The target is a DUF4440 domain-containing protein from Micrococcales.

Target sequence: MTAITDDLPAQLIHQEHEGWDAVCRGDGGTFYHHAMTPDGVLIVEDGIIERDAAIAALEGQTWDSYTMSEHRIVRLGERAAVLVYRVIAHRASQVLERRMATTYTYVEGRWRVAAHQQTRIR

Starting minibinder sequence: MLTIEEAAEELARTAVKLRRAFLLDEEGVKQLIPRLVHQYARKNGITDEDYRAELTYLREKAVAAS

Here is the predicted structure of the unmutated complex.
């Protein structure tokens, strides 16, 4: 976590937290309806999931808690960056532990998700 | 244009990807599939009443494959 400035890493880490917080509240579908680009995708081991299908899954989805760590920013230019991090999330007896890569693009005054990739750690 | 059978198979594959991605249990998949079917119907200009039997088949096939 970048604790000392309102720079790009802090902005993207904050927005990723807002997304996880929304998912924990049961508001993930609404959040990502606005936060994803129109052509955004979710990338998982089984392939590519289109934006609307990913949002559908988020509309009933909650996690009880999450912890993000090992953040890294890969700058692609002034208006694009990739946030990479590890997450551990809990839902009742289930534990998800994944390496995440979220590709952000800056459009119309806000950072929006163009792609989100999840890689299984174990 | 996909047949209803081809559409059912595609939605089932999508549901399996989402089940694994979000660690959904059986109830979570049963809640997801109607949402995917609804999205399919809207994208194709289909109302539920125009295709009730086919949408029911699509749901049943997708649940069985997930």
């Amino acid at each position: 976590m970048t604790a000392i400035t309102d720079d790009l890493p802090a902005q993207l880490i904050h927005q990723e937290h807002e997304g996880w917080d929304a998912v924990c509240r049961g508001d993930g579908g609404t959040f990502y309806h606005h936060a994803m680009t129109p052509d955004g995708v979710l990338i998982v081991e089984d392939g590519i999931i289109e934006r609307d299908a990913a949002i559908a899954a988020l509309e009933g989805q909650t996690w009880d808690s999450y912890t993000m760590s090992e953040h890294r920013i890969v700058r692609l230019g002034e208006r694009a960056a990739v946030l990479v991090y590890r997450v551990i999330a809990h839902r009742a007896s289930q534990v998800l532990e994944r390496r995440m890569a979220t590709t952000y693009t800056y459009v119309e005054g806000r950072w929006r998700v163009a792609a989100h990739q999840q890689t299984r750690i174990r | 244009m996909l047949t209803i059978e081809e559409a059912a198979e595609e939605l089932a594959r999508t549901a399996v990807k989402l089940r694994r991605a979000f660690l959904l249990d059986e109830e979570g998949v049963k809640q997801l599939i109607p949402r995917l079917v609804h999205q399919y119907a809207r994208k194709n200009g289909i109302t539920d009443e125009d295709y009730r039997a086919e949408l029911t088949y699509l749901r049943e096939k997708a649940v069985a494959a997930s």

None of these binders has been made or assayed, so all structures and binding effects are predictions.

## Candidate 1: R20Y and L32F

In the starting design, the first incumbent, binder R20 on helix 1 forms a salt bridge with target D46 and a backbone hydrogen bond to target R98. Binder L32, on helix 2, rests against target A56 and A57. Both become aromatic.

Predicted binding is far weaker, and the binder cannot be placed reliably on the target. Losing the charge pair is a plausible cause, as is the added bulk at position 32, but this candidate cannot separate them. Neither substitution is kept.

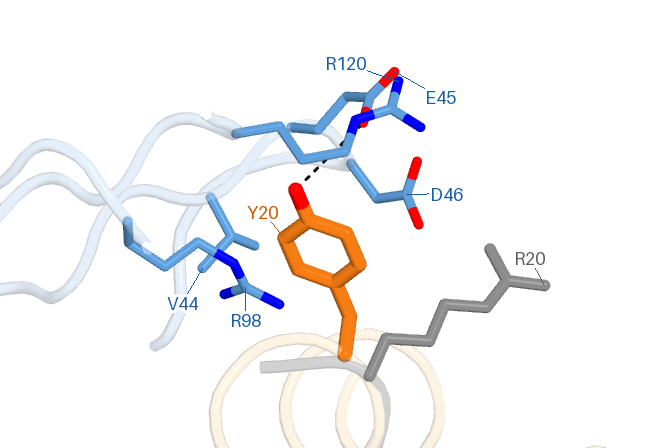
R20Y near target V44, E45, D46, R98 and R120, with the old side chain gray, the new one orange and target residues blue. Dashes in these pictures mark polar contacts in a single prediction; the description keeps to bonds found in a majority of the models.

## Candidate 2: T14I and K17I

Two polar residues on binder helix 1 become isoleucine. T14 only grazes target A53, while K17 lies against target D46 and I49 and hydrogen bonds to the backbone of target I48.

The pair comes out ahead in the prediction, and this candidate becomes the incumbent. I14 now meets target I49, and I17 retains the packing on D46 and I49 without the hydrogen bond. Surrounding I49 with nonpolar side chains probably outweighs that loss, although neither substitution can be credited alone.

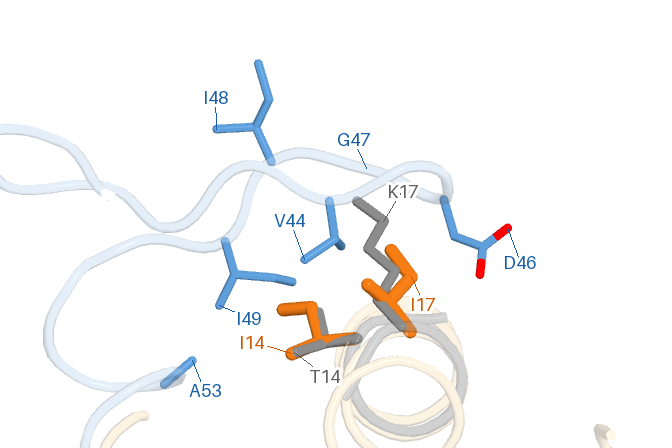
T14I and K17I beside target V44, D46, G47, I48, I49 and A53.

## Candidate 3: Q39E

Binder Q39, on helix 2, leans on target D52 and hydrogen bonds to its backbone. Glutamate preserves the shape while adding a negative charge.

This candidate comes out behind in the prediction and is dropped. E39 makes no lasting contact with the target. A carboxylate cannot donate a hydrogen bond as the amide does, and it is probably repelled by D52 as well.

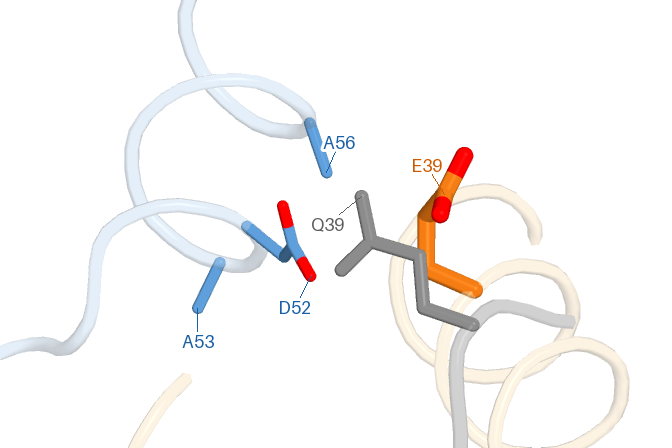
Q39E with target D52, A53 and A56.

## Candidate 4: L32F

Phenylalanine at binder position 32 is now tried alone, replacing the helix 2 leucine that covers target A56 and A57.

Predicted binding is weaker than the incumbent's, so leucine stays. F32 touches A57 but loses A56, suggesting that a flat ring fits these small helical residues less well than a branched chain. The larger loss in candidate 1 hints that R20Y added harm there, though the two backgrounds differ.

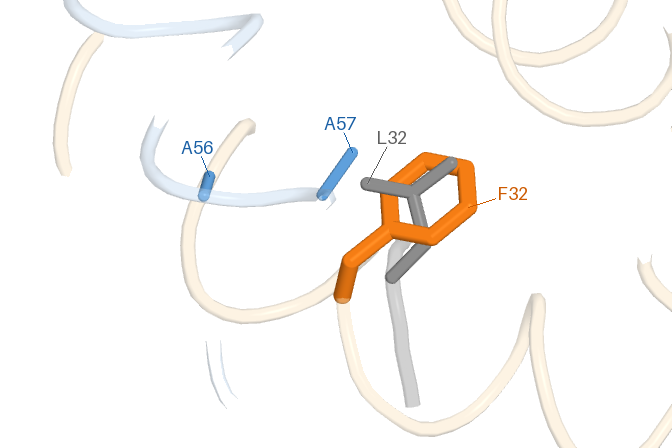
L32F next to target A56 and A57.

## Candidate 5: I14Y

On binder helix 1, I14 sits against target I49. The substitution introduces a larger, aromatic side chain with a polar tip.

The prediction puts this candidate far behind, and I14 is retained. Y14 contacts target A53 in place of I49. The ring may be too long to occupy the isoleucine's position, leaving I49 less well covered.

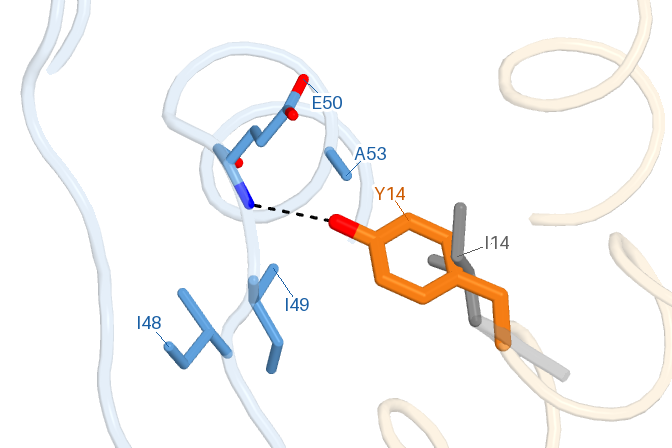
I14Y among target I48, I49, E50 and A53.

## Candidate 6: F22N

Binder F22, at the end of helix 1, nestles among target L42, A57 and L58, and its backbone hydrogen bonds to target R91. It becomes a small, polar asparagine.

Predicted binding is much weaker, and the incumbent stands. No dependable bound arrangement emerges, so the contacts of N22 are unknown. The phenyl ring likely serves as a hydrophobic anchor, filling a space that an amide can neither fill nor enter without a cost in lost hydration.

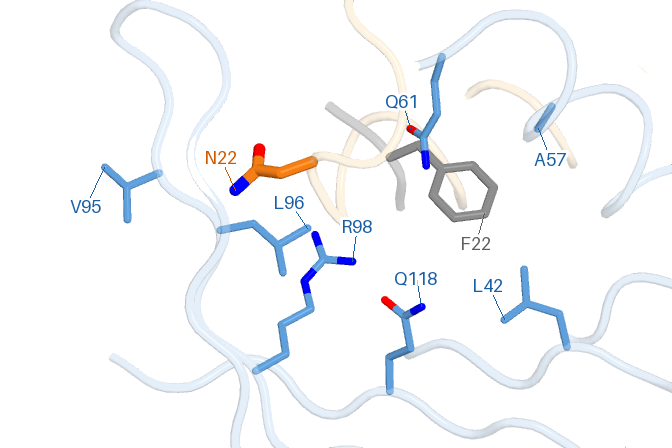
F22N laid onto the earlier design's pose, with target L42, A57, Q61, V95, L96, R98 and Q118.

## Candidate 7: L32M

Binder L32, in contact with target A56 and A57, is exchanged for methionine, which is also nonpolar but unbranched and more flexible.

Methionine comes out behind in the prediction and is not carried forward. Like phenylalanine, it holds on to A57 and gives up A56. The shared loss suggests that hydrophobicity alone is not enough here, and that leucine's forked end is what spans both alanines.

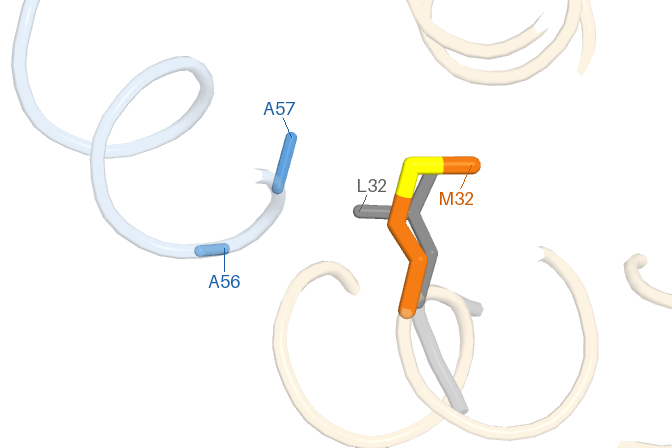
L32M alongside target A56 and A57.

## Candidate 8: R35S

From binder helix 2, R35 lies along target A56 and E59, forming a salt bridge with E59 and a hydrogen bond to its backbone. Serine is much shorter and uncharged.

The result is weaker predicted binding, and arginine remains. S35 still hydrogen bonds to E59, but the packing and the salt bridge are gone. This site appears to reward arginine's combination of reach and positive charge.

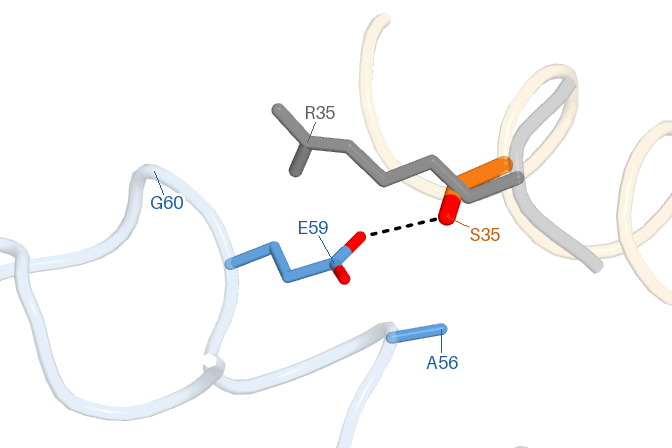
R35S near target A56, E59 and G60.

## Candidate 9: I17L

Binder I17, on helix 1, presses against target D46 and I49. Leucine has the same atoms, with the branch one carbon farther from the backbone.

In the prediction, this candidate comes out behind, leaving I17 in place. L17 keeps both contacts and also reaches target V44 and G47, so the contacts do not explain the loss. Touching more of the target does not guarantee a better fit.

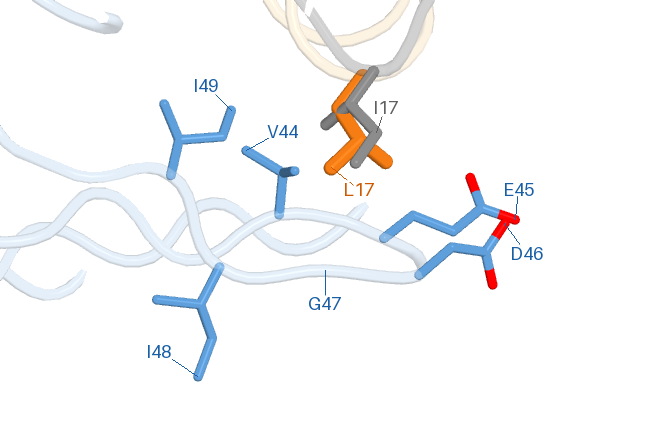
I17L beside the target stretch from V44 to I49.

## Candidate 10: L24A

Binder L24 sits in the loop after helix 1, where it touches target Q61. Alanine trims its side chain to a methyl group.

Predicted binding is far weaker, with no trustworthy placement of the binder, and the substitution is discarded. The Q61 contact seems too modest to account for so large an effect. Leucine may also help shape the loop that positions binder F22 and L23.

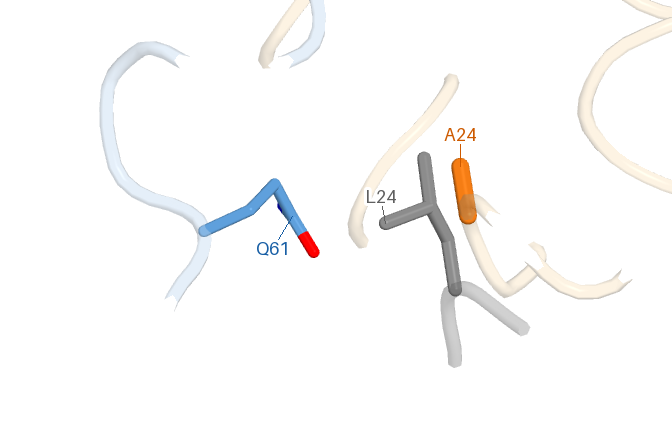
L24A next to target Q61.

## Candidate 11: I17H and Q39H

Histidine replaces two binder residues: I17, which rests on target D46 and I49, and Q39, which contacts target D52 and hydrogen bonds to its backbone.

This pair comes out far behind in the prediction, and neither substitution is kept. The modelled complex is too uncertain to show new contacts. A rigid, polar ring could disturb the packing around I49, the hydrogen bond geometry at D52, or both.

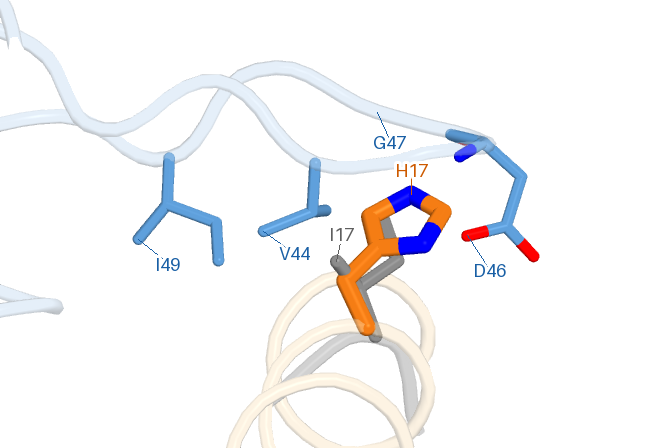
I17H with target V44, D46, G47 and I49.

## Candidate 12: L36R

Binder L36, on helix 2, covers target A53. Arginine puts a long, charged side chain in its place.

Binding is predicted to be much weaker, and the incumbent is unchanged. The binder no longer settles into a well-defined position on the target. The methyl group of A53 offers nothing to offset a charge, so partly burying arginine there is probably costly, even with target E50 and D52 nearby.

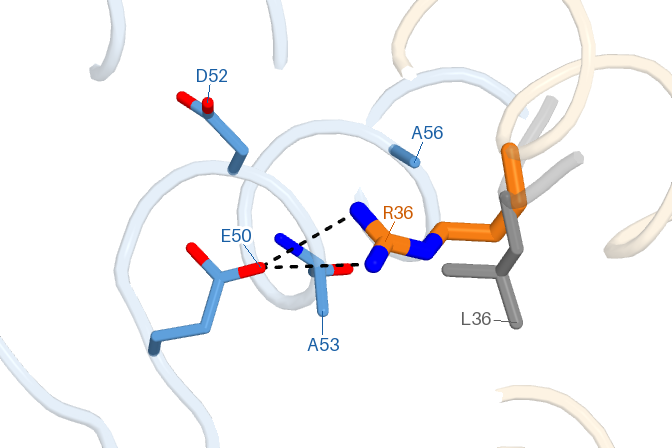
L36R among target E50, D52, A53 and A56.

## Candidate 13: P34A

Binder P34 lies within helix 2 and has no persistent contact with the target. It becomes alanine.

Predicted binding is stronger, making this candidate the incumbent. A34 does not engage the target either, so the benefit is presumably indirect. Proline lacks the backbone NH used in helical hydrogen bonding, and alanine may steady the helix that presents binder L32, R35, L36 and Q39.

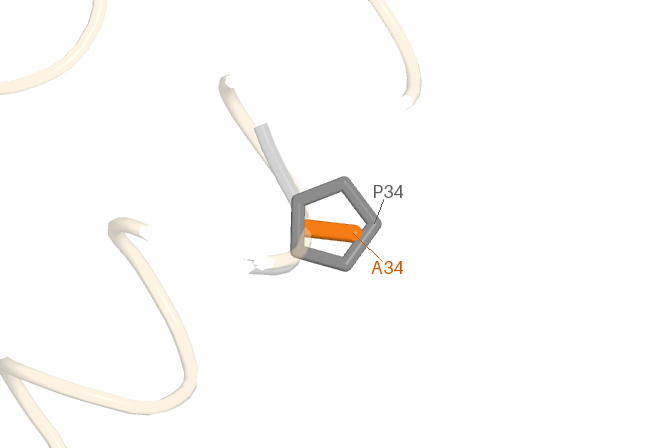
P34A, with no target residue close enough to be drawn.

## Candidate 14: I46M

Binder I46 is in the loop after helix 2, without a stable target contact. Methionine replaces its branched side chain with a flexible one.

The candidate comes out ahead in the prediction and takes over as incumbent. M46 also stays off the target, but elsewhere binder L23 gains packing against target Q94. A small adjustment of the binder's fold may improve how it sits, though the link between these sites is uncertain.

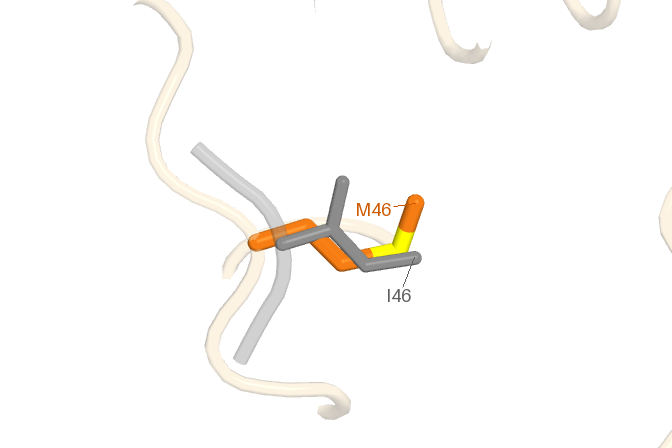
Binder substitution I46M, with no target residue within drawing range.

## Candidate 15: E5D

Near the start of binder helix 1, E5 has no regular partner on the target. Aspartate keeps its charge and shortens it by one methylene.

Predicted binding is far weaker, so glutamate stays. D5 has no target partner either, and the contacts offer no explanation. Aspartate is generally less favorable within helices, which may contribute but does not readily account for the size of the loss.

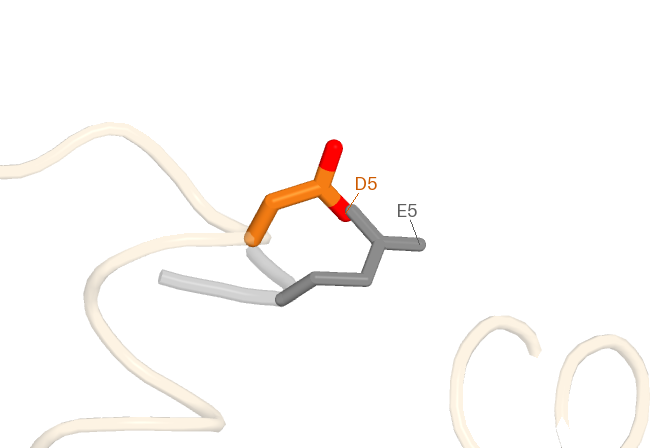
E5D with the old binder laid onto the new pose and no target residue near enough to show.

## Candidate 16: E60D

The same shortening is applied to binder E60 on helix 3, which also lacks a consistent target contact.

This time the prediction is about level with the incumbent, which is retained. D60 remains out of contact with the target. Comparison with E5D suggests that the cost of a conservative substitution depends on where it falls in the fold.

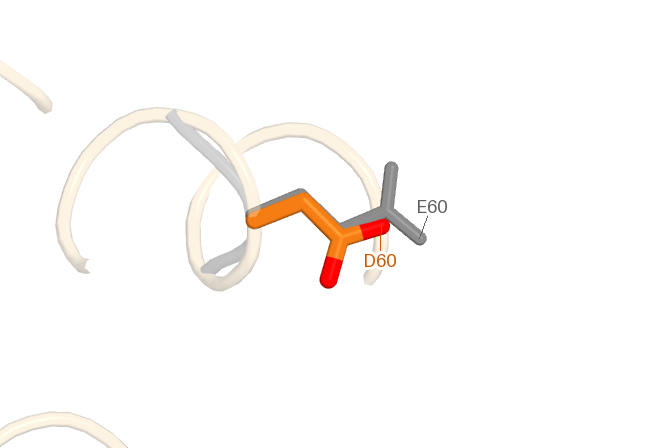
E60D, with no target residue close enough to appear.

## Candidate 17: K43R

Binder K43, late in helix 2, makes no sustained contact with the target in the incumbent. Arginine keeps the positive charge on a broader head group.

Predicted binding is essentially unchanged, and the substitution is not adopted. R43 does form a salt bridge with target D52. If that pair is exposed to water, its attraction may only just repay the cost of ordering and desolvating the side chains.

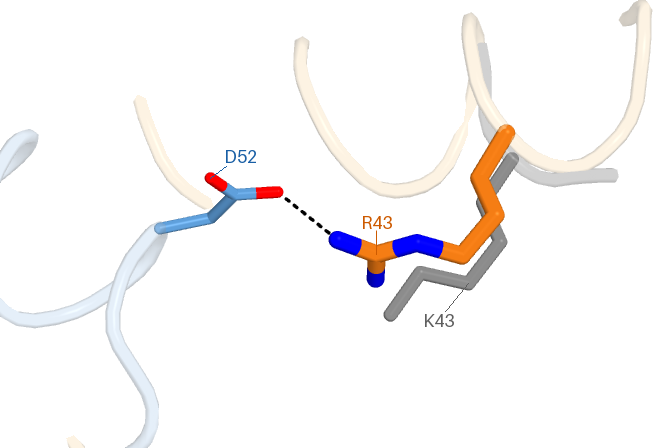
K43R beside target D52.

## Candidate 18: I17Y and R20N

On binder helix 1, I17 contacts target D46 and I49, while R20 pairs with the charge of D46. They become tyrosine and asparagine, respectively.

Together they come out far behind in the prediction, and both are dropped. Y17 keeps the old contacts and adds target G47, while N20 makes a hydrogen bond to D46 in place of the salt bridge. Elsewhere, binder L23 gains target L96 and binder L18 loses target A53. The lost charge, a shift forced by the ring, or both could be responsible.

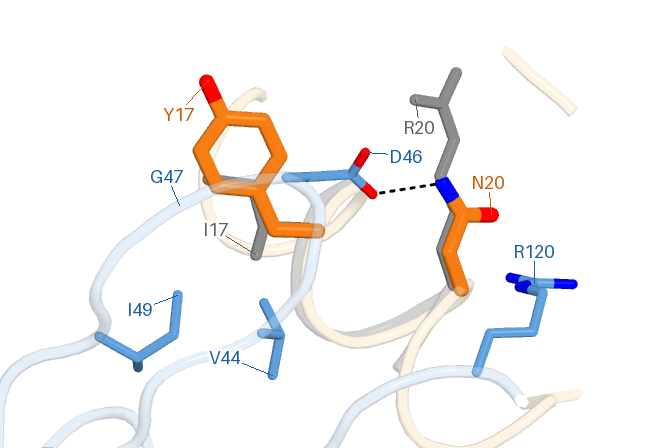
I17Y and R20N near target V44, D46, G47, I49 and R120.

## Candidate 19: L18M

Binder L18, on helix 1, bridges I49 on a target strand and A53 and A57 on a target helix. It becomes methionine.

The candidate has much weaker predicted binding, and leucine is kept. M18 retains I49 and reaches target L42 but loses both alanines. A new salt bridge from binder K43 to target D52 does not make up the difference. As at position 32, leucine's branched shape seems better suited to the target's alanine surface.

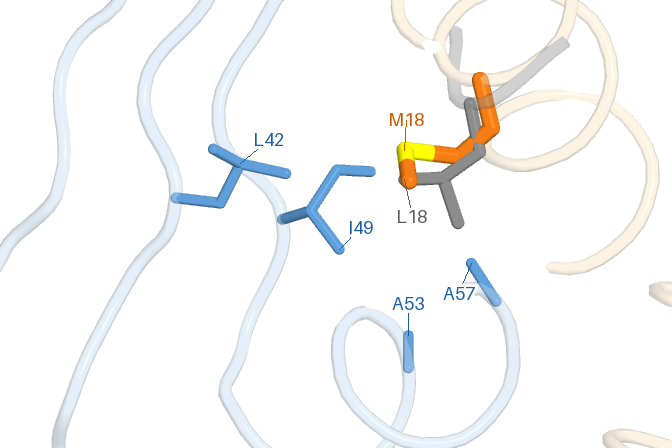
L18M among target L42, I49, A53 and A57.

## Final design

The best design is candidate 14, which carries T14I, K17I, P34A and I46M. It comes out far ahead of the starting design in the prediction, and its interface is modelled with confidence.

Final sequence: MLTIEEAAEELARIAVILRRAFLLDEEGVKQLIARLVHQYARKNGMTDEDYRAELTYLREKAVAAS

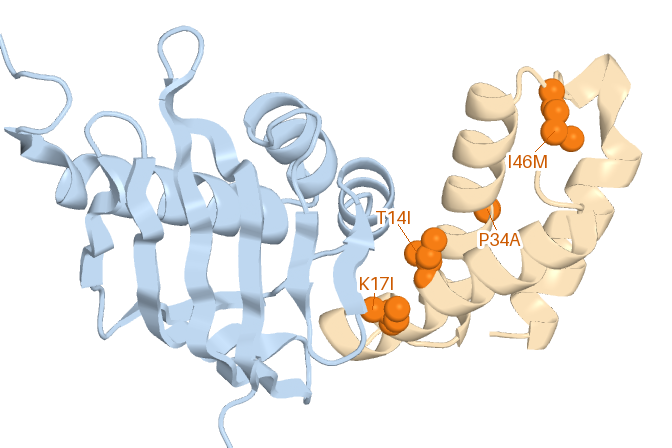
The whole final complex, with the target pale blue, the binder pale orange and side chains that differ from the start as orange spheres.

## What this target wants from a binder

The predictions favor a closely fitted nonpolar center. Binder F22 supplies a ring against target L42, A57, L58 and Q61, while leucines at binder positions 18, 32 and 36 cover target A53, A56 and A57. Near target I49, isoleucine is the preferred residue among those tried at binder positions 14 and 17. Binder L24 is also worth keeping, although neither it nor I14 is among the final model's main contacts.

Around that center, the favored design pairs binder R20 with target D46, R35 with target E59, and the neutral amide of Q39 with the backbone of target D52. The binder backbone from A21 to L23 hydrogen bonds to target R98, R91 and Q94. Away from the interface, the predictions prefer binder A34, M46 and E5, possibly because they support the fold.

The predictions argue against a small polar residue at binder position 22, positive charge at 36, negative charge at 39, tyrosine at 14, and short side chains at 24 or 35. They also disfavor methionine at 18 or 32 and phenylalanine at 32, so on this target the shape of a nonpolar side chain appears to matter along with its hydrophobicity.